# Reading an antibody interface on an MPN domain

A phenylalanine sits in a loop of our target, a bacterial MPN domain-containing protein, offering an aromatic ring in a site rich in charged side chains. What should an antibody put around it?

Target sequence: MYIKCNSNIKVFDCESVAKVFYEVLKNECEVDQTKEHFWAMGLNTKNRVLYLELISLGTLTEGLVHPREVFKSAILKSVCSLIFCHNHPSGESKPSDQDITVTRTLKKGGEILGIKILDHIILGKNDVFSFAREGMLGG

Starting antibody Fv: VH: QVQLQQPGAELVKPGASVRLSCKASGYTFTYYYMYWVRQRPGQGLQSIGGILPKNGETNFNERFKTKATLTVDKSSSIAYLQLNSLTSEDSAVYYCTRNGSSGYQPVYGYWGQGTLVTVSA VL: DIQMTQTTSSLSASLGDRVTISCRASQDIDEKVNWYQQKPDGTVKLLIYYLDILQSGVSSRFSGSGSGTDYSLTIKNLEQEDIATYFCQQTETQPATFGGGTKLEIK

Here is the predicted structure of the unmutated complex.
Amino acid sequence: MYIKCNSNIKVFDCESVAKVFYEVLKNECEVDQTKEHFWAMGLNTKNRVLYLELISLGTLTEGLVHPREVFKSAILKSVCSLIFCHNHPSGESKPSDQDITVTRTLKKGGEILGIKILDHIILGKNDVFSFAREGMLGG
Amino acid sequence: QVQLQQPGAELVKPGASVRLSCKASGYTFTYYYMYWVRQRPGQGLQSIGGILPKNGETNFNERFKTKATLTVDKSSSIAYLQLNSLTSEDSAVYYCTRNGSSGYQPVYGYWGQGTLVTVSA
Amino acid sequence: DIQMTQTTSSLSASLGDRVTISCRASQDIDEKVNWYQQKPDGTVKLLIYYLDILQSGVSSRFSGSGSGTDYSLTIKNLEQEDIATYFCQQTETQPATFGGGTKLEIK
Repeated sequence: MYIKCNSNIKVFDCESVAKVFYEVLKNECEVDQTKEHFWAMGLNTKNRVLYLELISLGTLTEGLVHPREVFKSAILKSVCSLIFCHNHPSGESKPSDQDITVTRTLKKGGEILGIKILDHIILGKNDVFSFAREGMLGG
Repeated sequence: QVQLQQPGAELVKPGASVRLSCKASGYTFTYYYMYWVRQRPGQGLQSIGGILPKNGETNFNERFKTKATLTVDKSSSIAYLQLNSLTSEDSAVYYCTRNGSSGYQPVYGYWGQGTLVTVSA
Repeated sequence: DIQMTQTTSSLSASLGDRVTISCRASQDIDEKVNWYQQKPDGTVKLLIYYLDILQSGVSSRFSGSGSGTDYSLTIKNLEQEDIATYFCQQTETQPATFGGGTKLEIK
């Protein structure tokens, strides 16, 4: 499910990415704001946002966040790179073991497809966790 | 605040090796790439490479791959640049510089004062 | 490697002037350019990154612009403290190469 956004948005770090997704989350109804979301953000070669896609709403599972579904839009729209984002309704930004596993799987999928994974960020109440910033994204 | 301390000068003989230090303070050392930059006398700036202290991941300018080795001591918050088989062409100022943000491209945001390496017989 | 060329190696201007320092890449770098200032004592600091984003603590008299292969740094209302050498840097590909520098002098 694609989310309408301003296609002129440029992102360059985890804080600029988080700002986009906090705005998206704020515009949802109150019930959905309490749910776990997983988004994909597709970028062009200038790090400008081409699309935002909601991949999963509700409990995050590997079956719902599968490389086949995540990369479908990236291939069709010929993006240069992807950023992933999800929120923890608890307000805790620390990644779970499942978050780490999903990130590793998607990173490998991107390597095979030639689509660079720039980051995976987790939105907390008052902070942001960035896999890239924390050195957990890999090479 | 962020500080990168480097010794002011090193005098070395041709053919020797030298290990340059960069003592970091004012931030969490392991979370940010440390880059190294060379400036020969009267010349511009040249990237050598960088290392992420958390996991030892490096990226290198291929021109320096055999000349230089990047290491860190996480417990003391020191980054090291080792230069091997020195010649007079290696005489230069060597800067350490920390990544300036968690950005998706290199940003040389904070700089040491540089170490002047002089290679003379 | 991507070559960065600053054809003007030295530039003289008066206090209060507006100056523009140019930088040309050997191929399209998709706006991934940083600008640095090196004072005569050797001190280096970041001014601008990702084309036009001002580093924290840097005067708004500095601005960056450009696209494709052609980029520039603009300094408004020149002050004595602006005496320095200015370097562009591309970060599109490794290694992150610098231009040769432009030395700014005040008349």

All structures here are computed rather than measured, so every effect on binding is a prediction. H: and L: mark the antibody's heavy and light chains, and target residues have no prefix. Numbering is sequential along each chain.

Initially, H:Tyr104 in CDR-H3 lies against Phe12, Asp13, Val17, Ile83, Leu118 and Asp119. CDR-L2 meets Lys10 and Phe12, while CDR-L1 faces Thr45, Lys46 and Arg48. Each mutant is made from and compared with the baseline, the best design so far.

## Around Phe12 and the Lys46 loop

What happens with L:p.Glu31Asp in CDR-L1 and L:p.Tyr50Val in CDR-L2? Predicted affinity decreases sharply. In the baseline, L:Glu31 forms a salt bridge with Arg48 and L:Tyr50 rests on Phe12. The mutant has no reliable pose, so we can only suspect that the shorter side chains cannot reach.

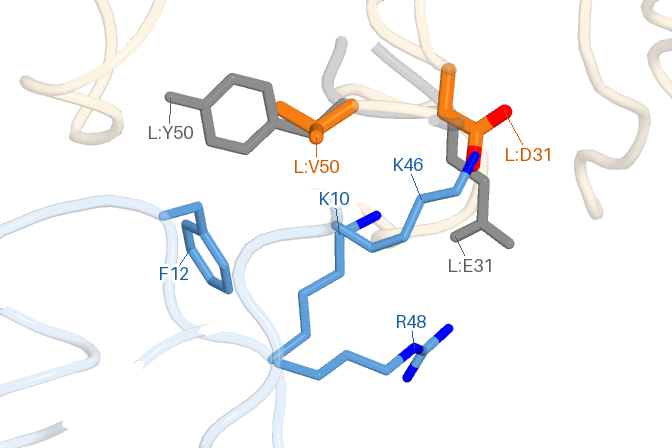
L:p.Tyr50Val and L:p.Glu31Asp near Lys10, Phe12, Lys46 and Arg48, with old side chains gray, new ones orange and target residues blue. These views use one predicted model apiece and draw its polar contacts as dashes; the text goes by what most predictions agree on, which may be fewer bonds.

How about L:p.Tyr50Trp and L:p.Asp30Tyr, with H:p.Tyr31Asn in CDR-H1 and H:p.Ser102Lys in CDR-H3? The calculation disfavors them. Tryptophan keeps Phe12 contact but drops the hydrogen bond to its backbone. L:Tyr30 loses the Lys46 salt bridge, which L:Glu31 picks up, and H:Asn31 remains peripheral. H:Lys102 brings positive charge close to Arg133, a plausible cost.

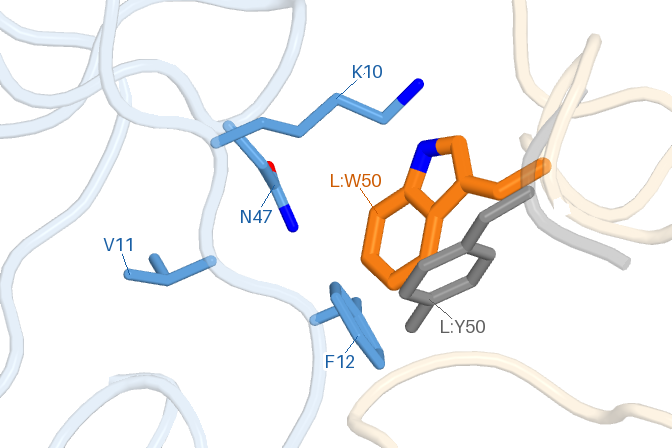
L:p.Tyr50Trp beside Lys10, Phe12 and Asn47.

What follows from H:p.Tyr31Trp, H:p.Glu57Gly, H:p.Gly103Ser and the framework replacement L:p.Tyr49Lys? This mutant is strongly disfavored by the calculation, and its placement is uncertain. The original heavy-chain residues only graze the target, whereas L:Tyr49 leans on Phe12. Trading that ring for a charge may be the problem.

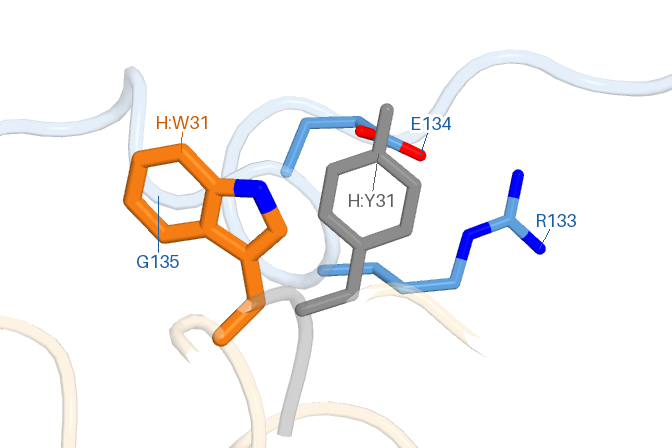
H:p.Tyr31Trp beside Arg133, Glu134 and Gly135.

Where do H:p.Tyr32Leu in CDR-H1 and L:p.Asp30Asn in CDR-L1 take us? Predicted affinity increases, and both enter the baseline. The neutral asparagine keeps the hydrogen bond to Thr45, while the Lys46 salt bridge passes to L:Glu31, so position L:30 apparently needs no charge. Neither residue at H:32 makes steady target contact, but we cannot exclude an indirect contribution.

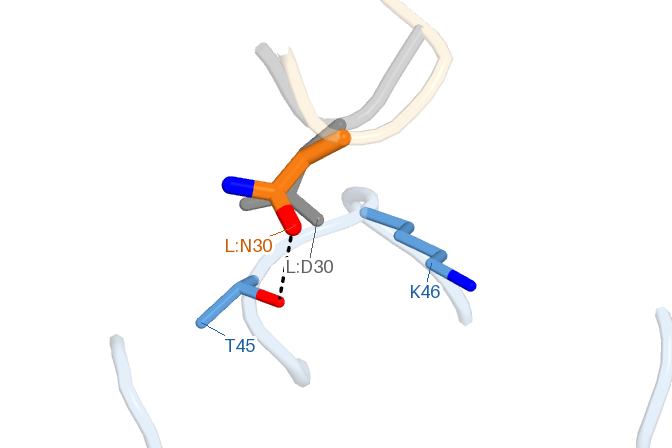
L:p.Asp30Asn next to Thr45 and Lys46.

What if we add acids, with H:p.Asn55Asp in CDR-H2 and L:p.Tyr50Asp? Predicted affinity decreases. L:Asp50 still bonds to Lys10 through its backbone, but the packing against Lys10 and Phe12 disappears; a small carboxylate probably substitutes poorly for a ring. H:Asp55 loses a faint Gly135 contact, while H:Tyr31 and H:Lys54 lose their polar links to Glu134.

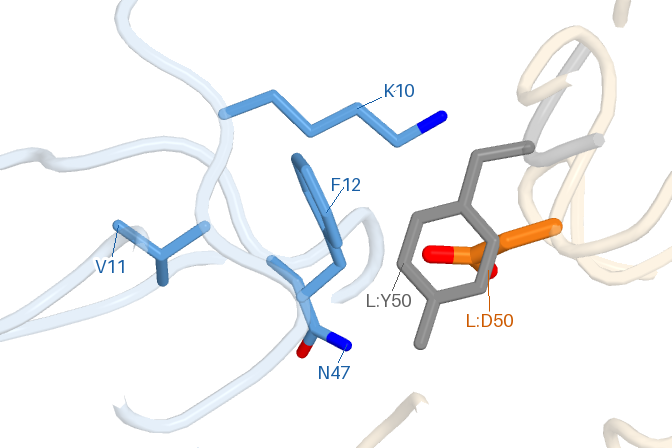
L:p.Tyr50Asp with Lys10, Phe12 and Asn47.

How does CDR-L2 respond to the larger rings of L:p.Leu51Trp and L:p.Ile53Tyr? The pair is disfavored by the calculation. Tyrosine covers Lys10 and Phe12 as isoleucine already does, and tryptophan only brushes the target. Lys10 switches its salt bridge from L:Asp52 to L:Glu31, suggesting that the bulk rearranges charges while adding little packing.

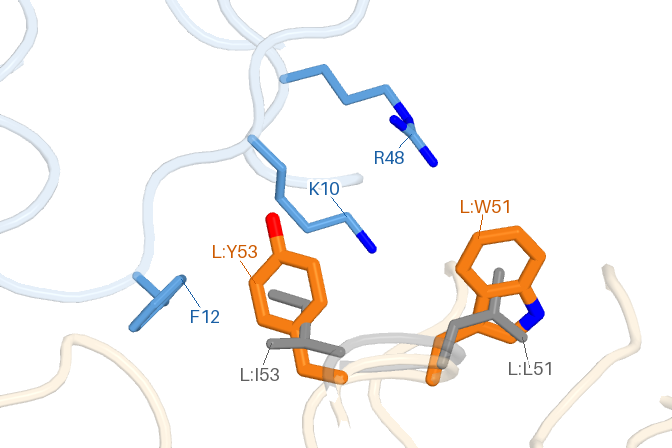
L:p.Ile53Tyr and L:p.Leu51Trp near Lys10, Phe12 and Arg48.

## The Arg133 helix and the CDR-H3 contact patch

What do H:p.Tyr33Trp, H:p.Leu52Lys, H:p.Lys54Val and H:p.Gly100Pro do across the heavy-chain loops? The calculation favors this mutant, which becomes the baseline. Unlike leucine, H:Lys52 reaches the helix, hydrogen bonding to the backbone of Ala132 and Arg133, whose carbonyls suit an ammonium group. H:Val54 touches Glu134 without the former salt bridge. H:Ser102 gains a backbone bond with Cys14, while H:Tyr104 leaves Val17. Positions H:33 and H:100 stay out of steady contact, and we cannot apportion the credit.

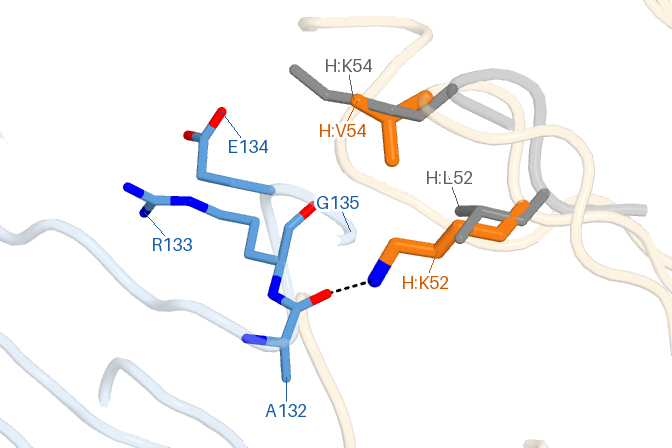
H:p.Lys54Val and H:p.Leu52Lys alongside Ala132, Arg133 and Glu134.

What comes of H:p.Tyr104Pro with L:p.Asn30Ser? There is a large decrease in predicted affinity, and no dependable pose. H:Tyr104 normally hydrogen bonds to Asp119 and the backbones of Phe12 and Cys14. Proline lacks its aromatic ring, hydroxyl and backbone NH, making it the likelier cause, although serine might also disturb the bond to Thr45.

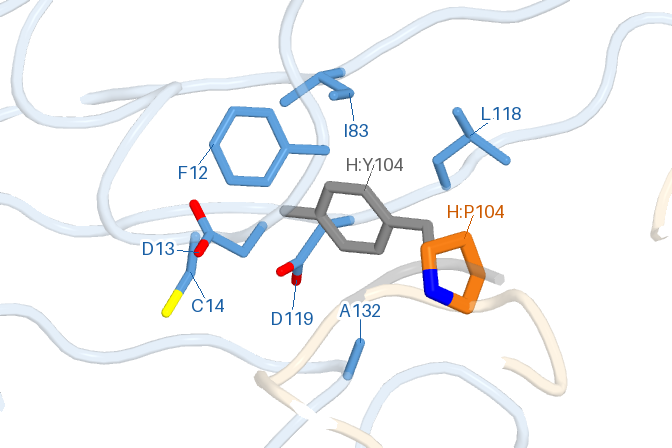
H:p.Tyr104Pro among Phe12, Cys14, Ile83, Leu118 and Asp119.

How do H:p.Tyr31Arg, H:p.Glu57Tyr and H:p.Ser102Ala fare together? Predicted affinity increases, so all are carried forward. H:Arg31 makes a salt bridge to Glu134 in place of tyrosine's hydrogen bond, perhaps outweighing its proximity to the positive Arg133. H:Tyr57 gains contact with Gly139, where the absence of a side chain can let a ring approach. H:Ala102 preserves the Cys14 backbone bond and Arg133 packing.

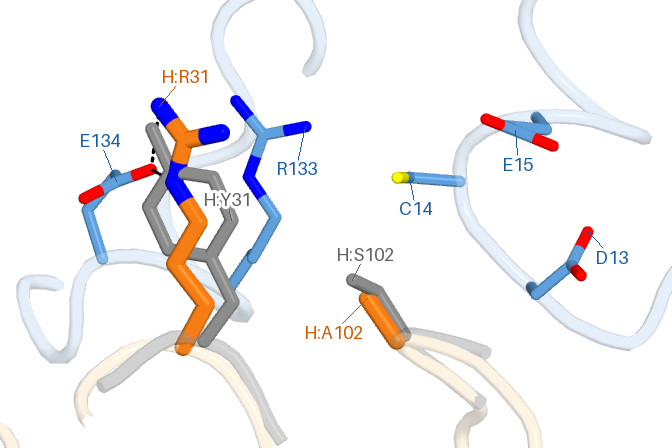
H:p.Ser102Ala and H:p.Tyr31Arg near Cys14, Arg133 and Glu134.

What about H:p.Arg31Lys with H:p.Asn55Tyr? The calculation disfavors the combination. Lysine retains the Glu134 salt bridge but not the packing there, and H:Tyr55 touches Gly135 without asparagine's hydrogen bond. H:Lys52 gains a bond to Arg133, but H:Val54, H:Tyr57 and H:Tyr104 each lose contact somewhere. Conserving charge may not be enough to conserve fit.

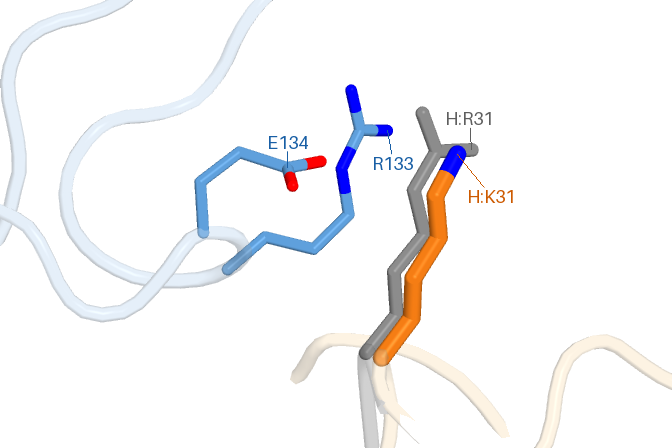
H:p.Arg31Lys facing Arg133 and Glu134.

## The light-chain loops and the heavy-chain rim

What results from H:p.Gly103Arg, L:p.Asn30Asp and L:p.Glu31Asp? Predicted affinity decreases steeply, and the model settles on no clear arrangement. Aspartate may be too short to bridge Lys46 and Arg48 as L:Glu31 does. Arginine could also crowd the place where H:Gly103 skims Phe12 and Asp13.

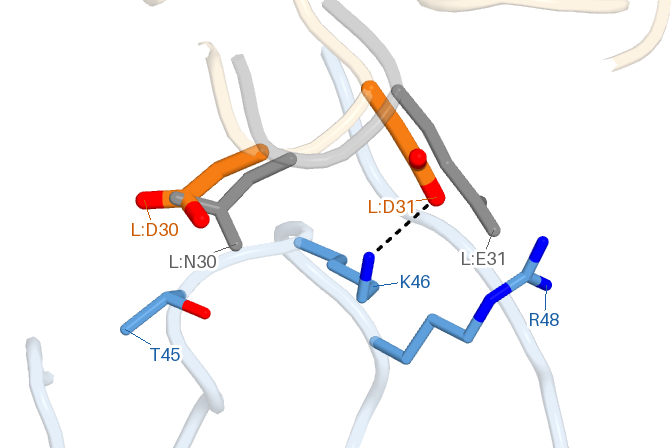
L:p.Asn30Asp and L:p.Glu31Asp beside Thr45, Lys46 and Arg48.

And if we combine H:p.Thr30Trp, H:p.Arg31Leu, H:p.Asn55Thr and L:p.Tyr50Phe? This set is disfavored by the calculation. Phenylalanine maintains Phe12 packing, and H:Trp30 finds no lasting partner. H:Leu31 and H:Thr55 still touch the target, but the Glu134 salt bridge and Gly135 hydrogen bond vanish. Those polar losses may explain the result, so phenylalanine's own effect remains open.

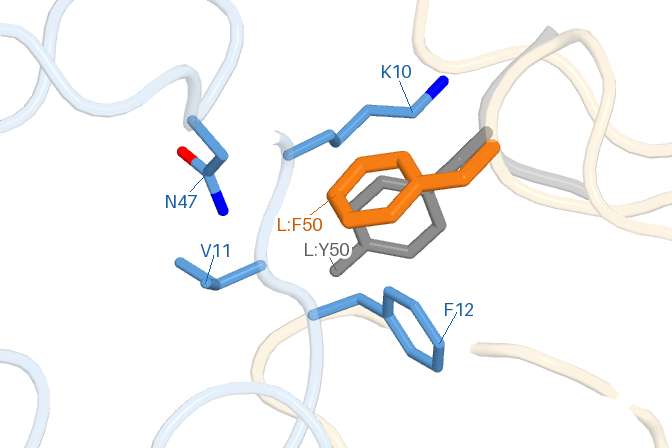
L:p.Tyr50Phe near Lys10, Phe12 and Asn47.

Where do H:p.Tyr57Asn, H:p.Ala102Pro, L:p.Tyr50Lys and L:p.Asp52Gly lead? The calculation strongly disfavors them and offers no trustworthy pose. They remove the rings on Gly139 and Phe12, along with the acid paired with Lys10. We might also suspect that the new lysine repels Lys10, or that proline disrupts backbone pairing with Cys14.

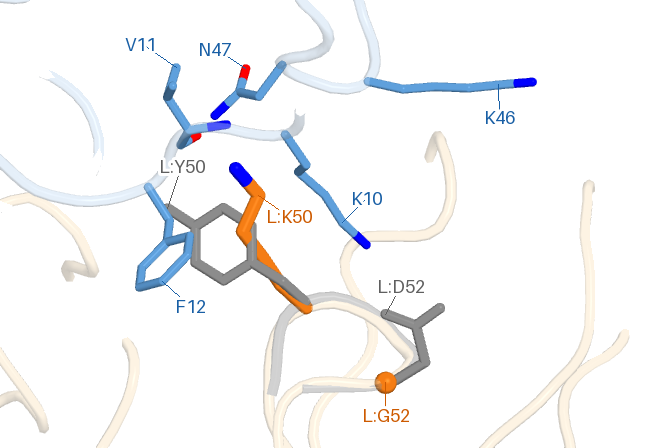
L:p.Tyr50Lys and L:p.Asp52Gly, overlaid on the baseline pose, near Lys10, Phe12 and Lys46.

What does L:p.Asp52Gly do alongside H:p.Tyr57Trp instead? Predicted affinity decreases. Tryptophan extends the Gly139 contact to Gly138, but glycine gives up the Lys10 salt bridge. L:Glu31 takes over that pairing, as in the bulky CDR-L2 mutant, and the substitute may be inadequate.

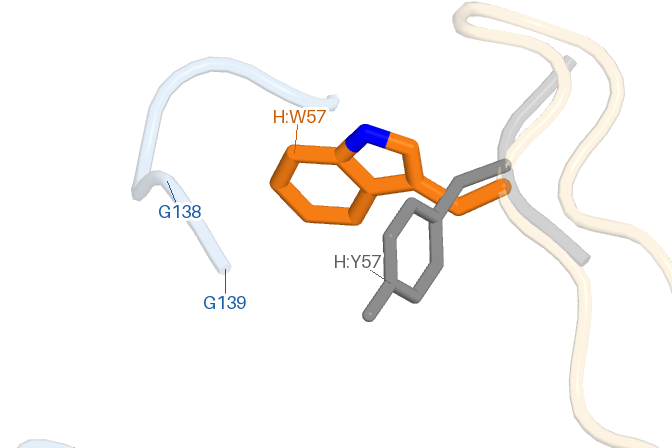
H:p.Tyr57Trp beside Gly138 and Gly139.

## The Cys14 backbone and the Lys46 and Arg48 patch

How does the interface take H:p.Arg31Asn with H:p.Ala102Phe? The calculation disfavors this pair. Phenylalanine keeps the Cys14 backbone bond and adds packing on Ala132, but asparagine loses Glu134. H:Asn55 also loses its Gly135 bond, and H:Ser101 its packing on Asp13. Either the missing charge or the added bulk could be responsible.

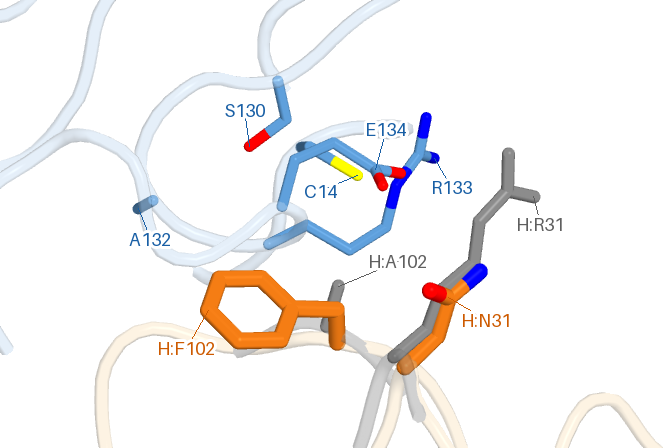
H:p.Ala102Phe and H:p.Arg31Asn with Cys14, Ala132, Arg133 and Glu134.

What if H:p.Ala102Phe comes with H:p.Gly103Arg and L:p.Glu31Gln? Predicted affinity decreases greatly, leaving no credible pose to inspect. Large side chains replacing small ones may crowd CDR-H3 against the target, and neutral glutamine cannot reproduce the salt bridges to Lys46 and Arg48.

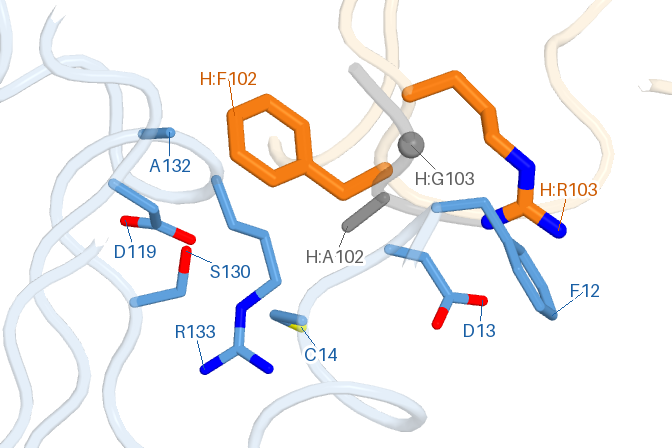
H:p.Ala102Phe and H:p.Gly103Arg, overlaid on the baseline pose, near Phe12, Asp13, Cys14 and Arg133.

What is the effect of H:p.Tyr57Thr with L:p.Glu31Trp? The mutant is heavily disfavored by the calculation. Threonine still touches Gly139, but tryptophan rests on Lys10, abandoning the Lys46 and Arg48 salt bridges. Other light-chain residues gain contacts there, while the heavy chain loses its bonds from H:Ala102 to Cys14 and H:Asn55 to Gly135. This suggests that L:Glu31 helps position the whole antibody.

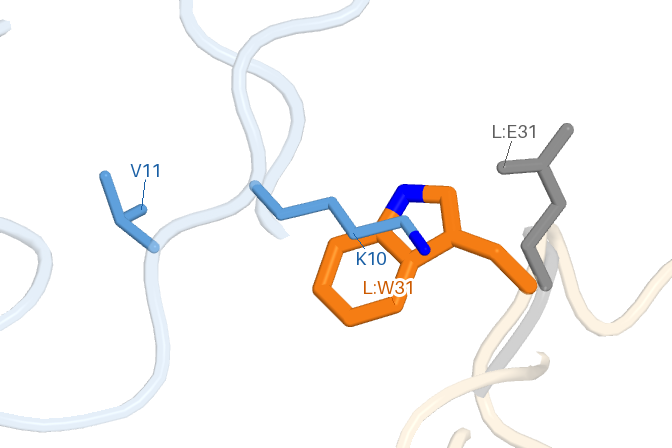
L:p.Glu31Trp near Lys10 and Val11, with the baseline antibody overlaid on the mutant's pose.

## The whole interface

The best design overall carries L:p.Asp30Asn with H:p.Tyr31Arg, H:p.Tyr32Leu, H:p.Tyr33Trp, H:p.Leu52Lys, H:p.Lys54Val, H:p.Glu57Tyr, H:p.Gly100Pro and H:p.Ser102Ala. The calculation strongly favors it over the start and models its interface with confidence.

Its sequence: VH: QVQLQQPGAELVKPGASVRLSCKASGYTFTRLWMYWVRQRPGQGLQSIGGIKPVNGYTNFNERFKTKATLTVDKSSSIAYLQLNSLTSEDSAVYYCTRNPSAGYQPVYGYWGQGTLVTVSA VL: DIQMTQTTSSLSASLGDRVTISCRASQDINEKVNWYQQKPDGTVKLLIYYLDILQSGVSSRFSGSGSGTDYSLTIKNLEQEDIATYFCQQTETQPATFGGGTKLEIK

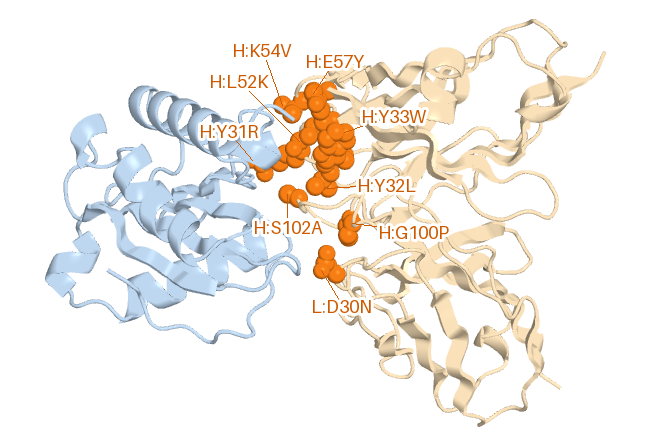
The final complex, with the target pale blue, the antibody pale orange and side chains that differ from the start as orange spheres.

So what does this target want? Because every mutant combines replacements, our answers for single positions are inferences. At the center, the predictions favor H:Tyr104, whose ring packs while its polar groups bond, preceded by small residues at H:102 and H:103. Around Phe12 they favor the hydrophobic surfaces of L:Tyr49, L:Tyr50 and L:Ile53.

The basic residues call for well-placed acids: L:Glu31 for Lys46 and Arg48, and L:Asp52 for Lys10. Neutral L:Asn30 suffices at Thr45. Along the helix and beyond, the favored combination is H:Arg31 for Glu134, the hydrogen bond donors H:Lys52 and H:Asn55 for exposed backbone, and H:Tyr57 against Gly139.

The predictions argue against shortening or neutralizing L:Glu31, removing the rings around Phe12, crowding H:102 and H:103, or placing proline where CDR-H3 pairs with the target's backbone.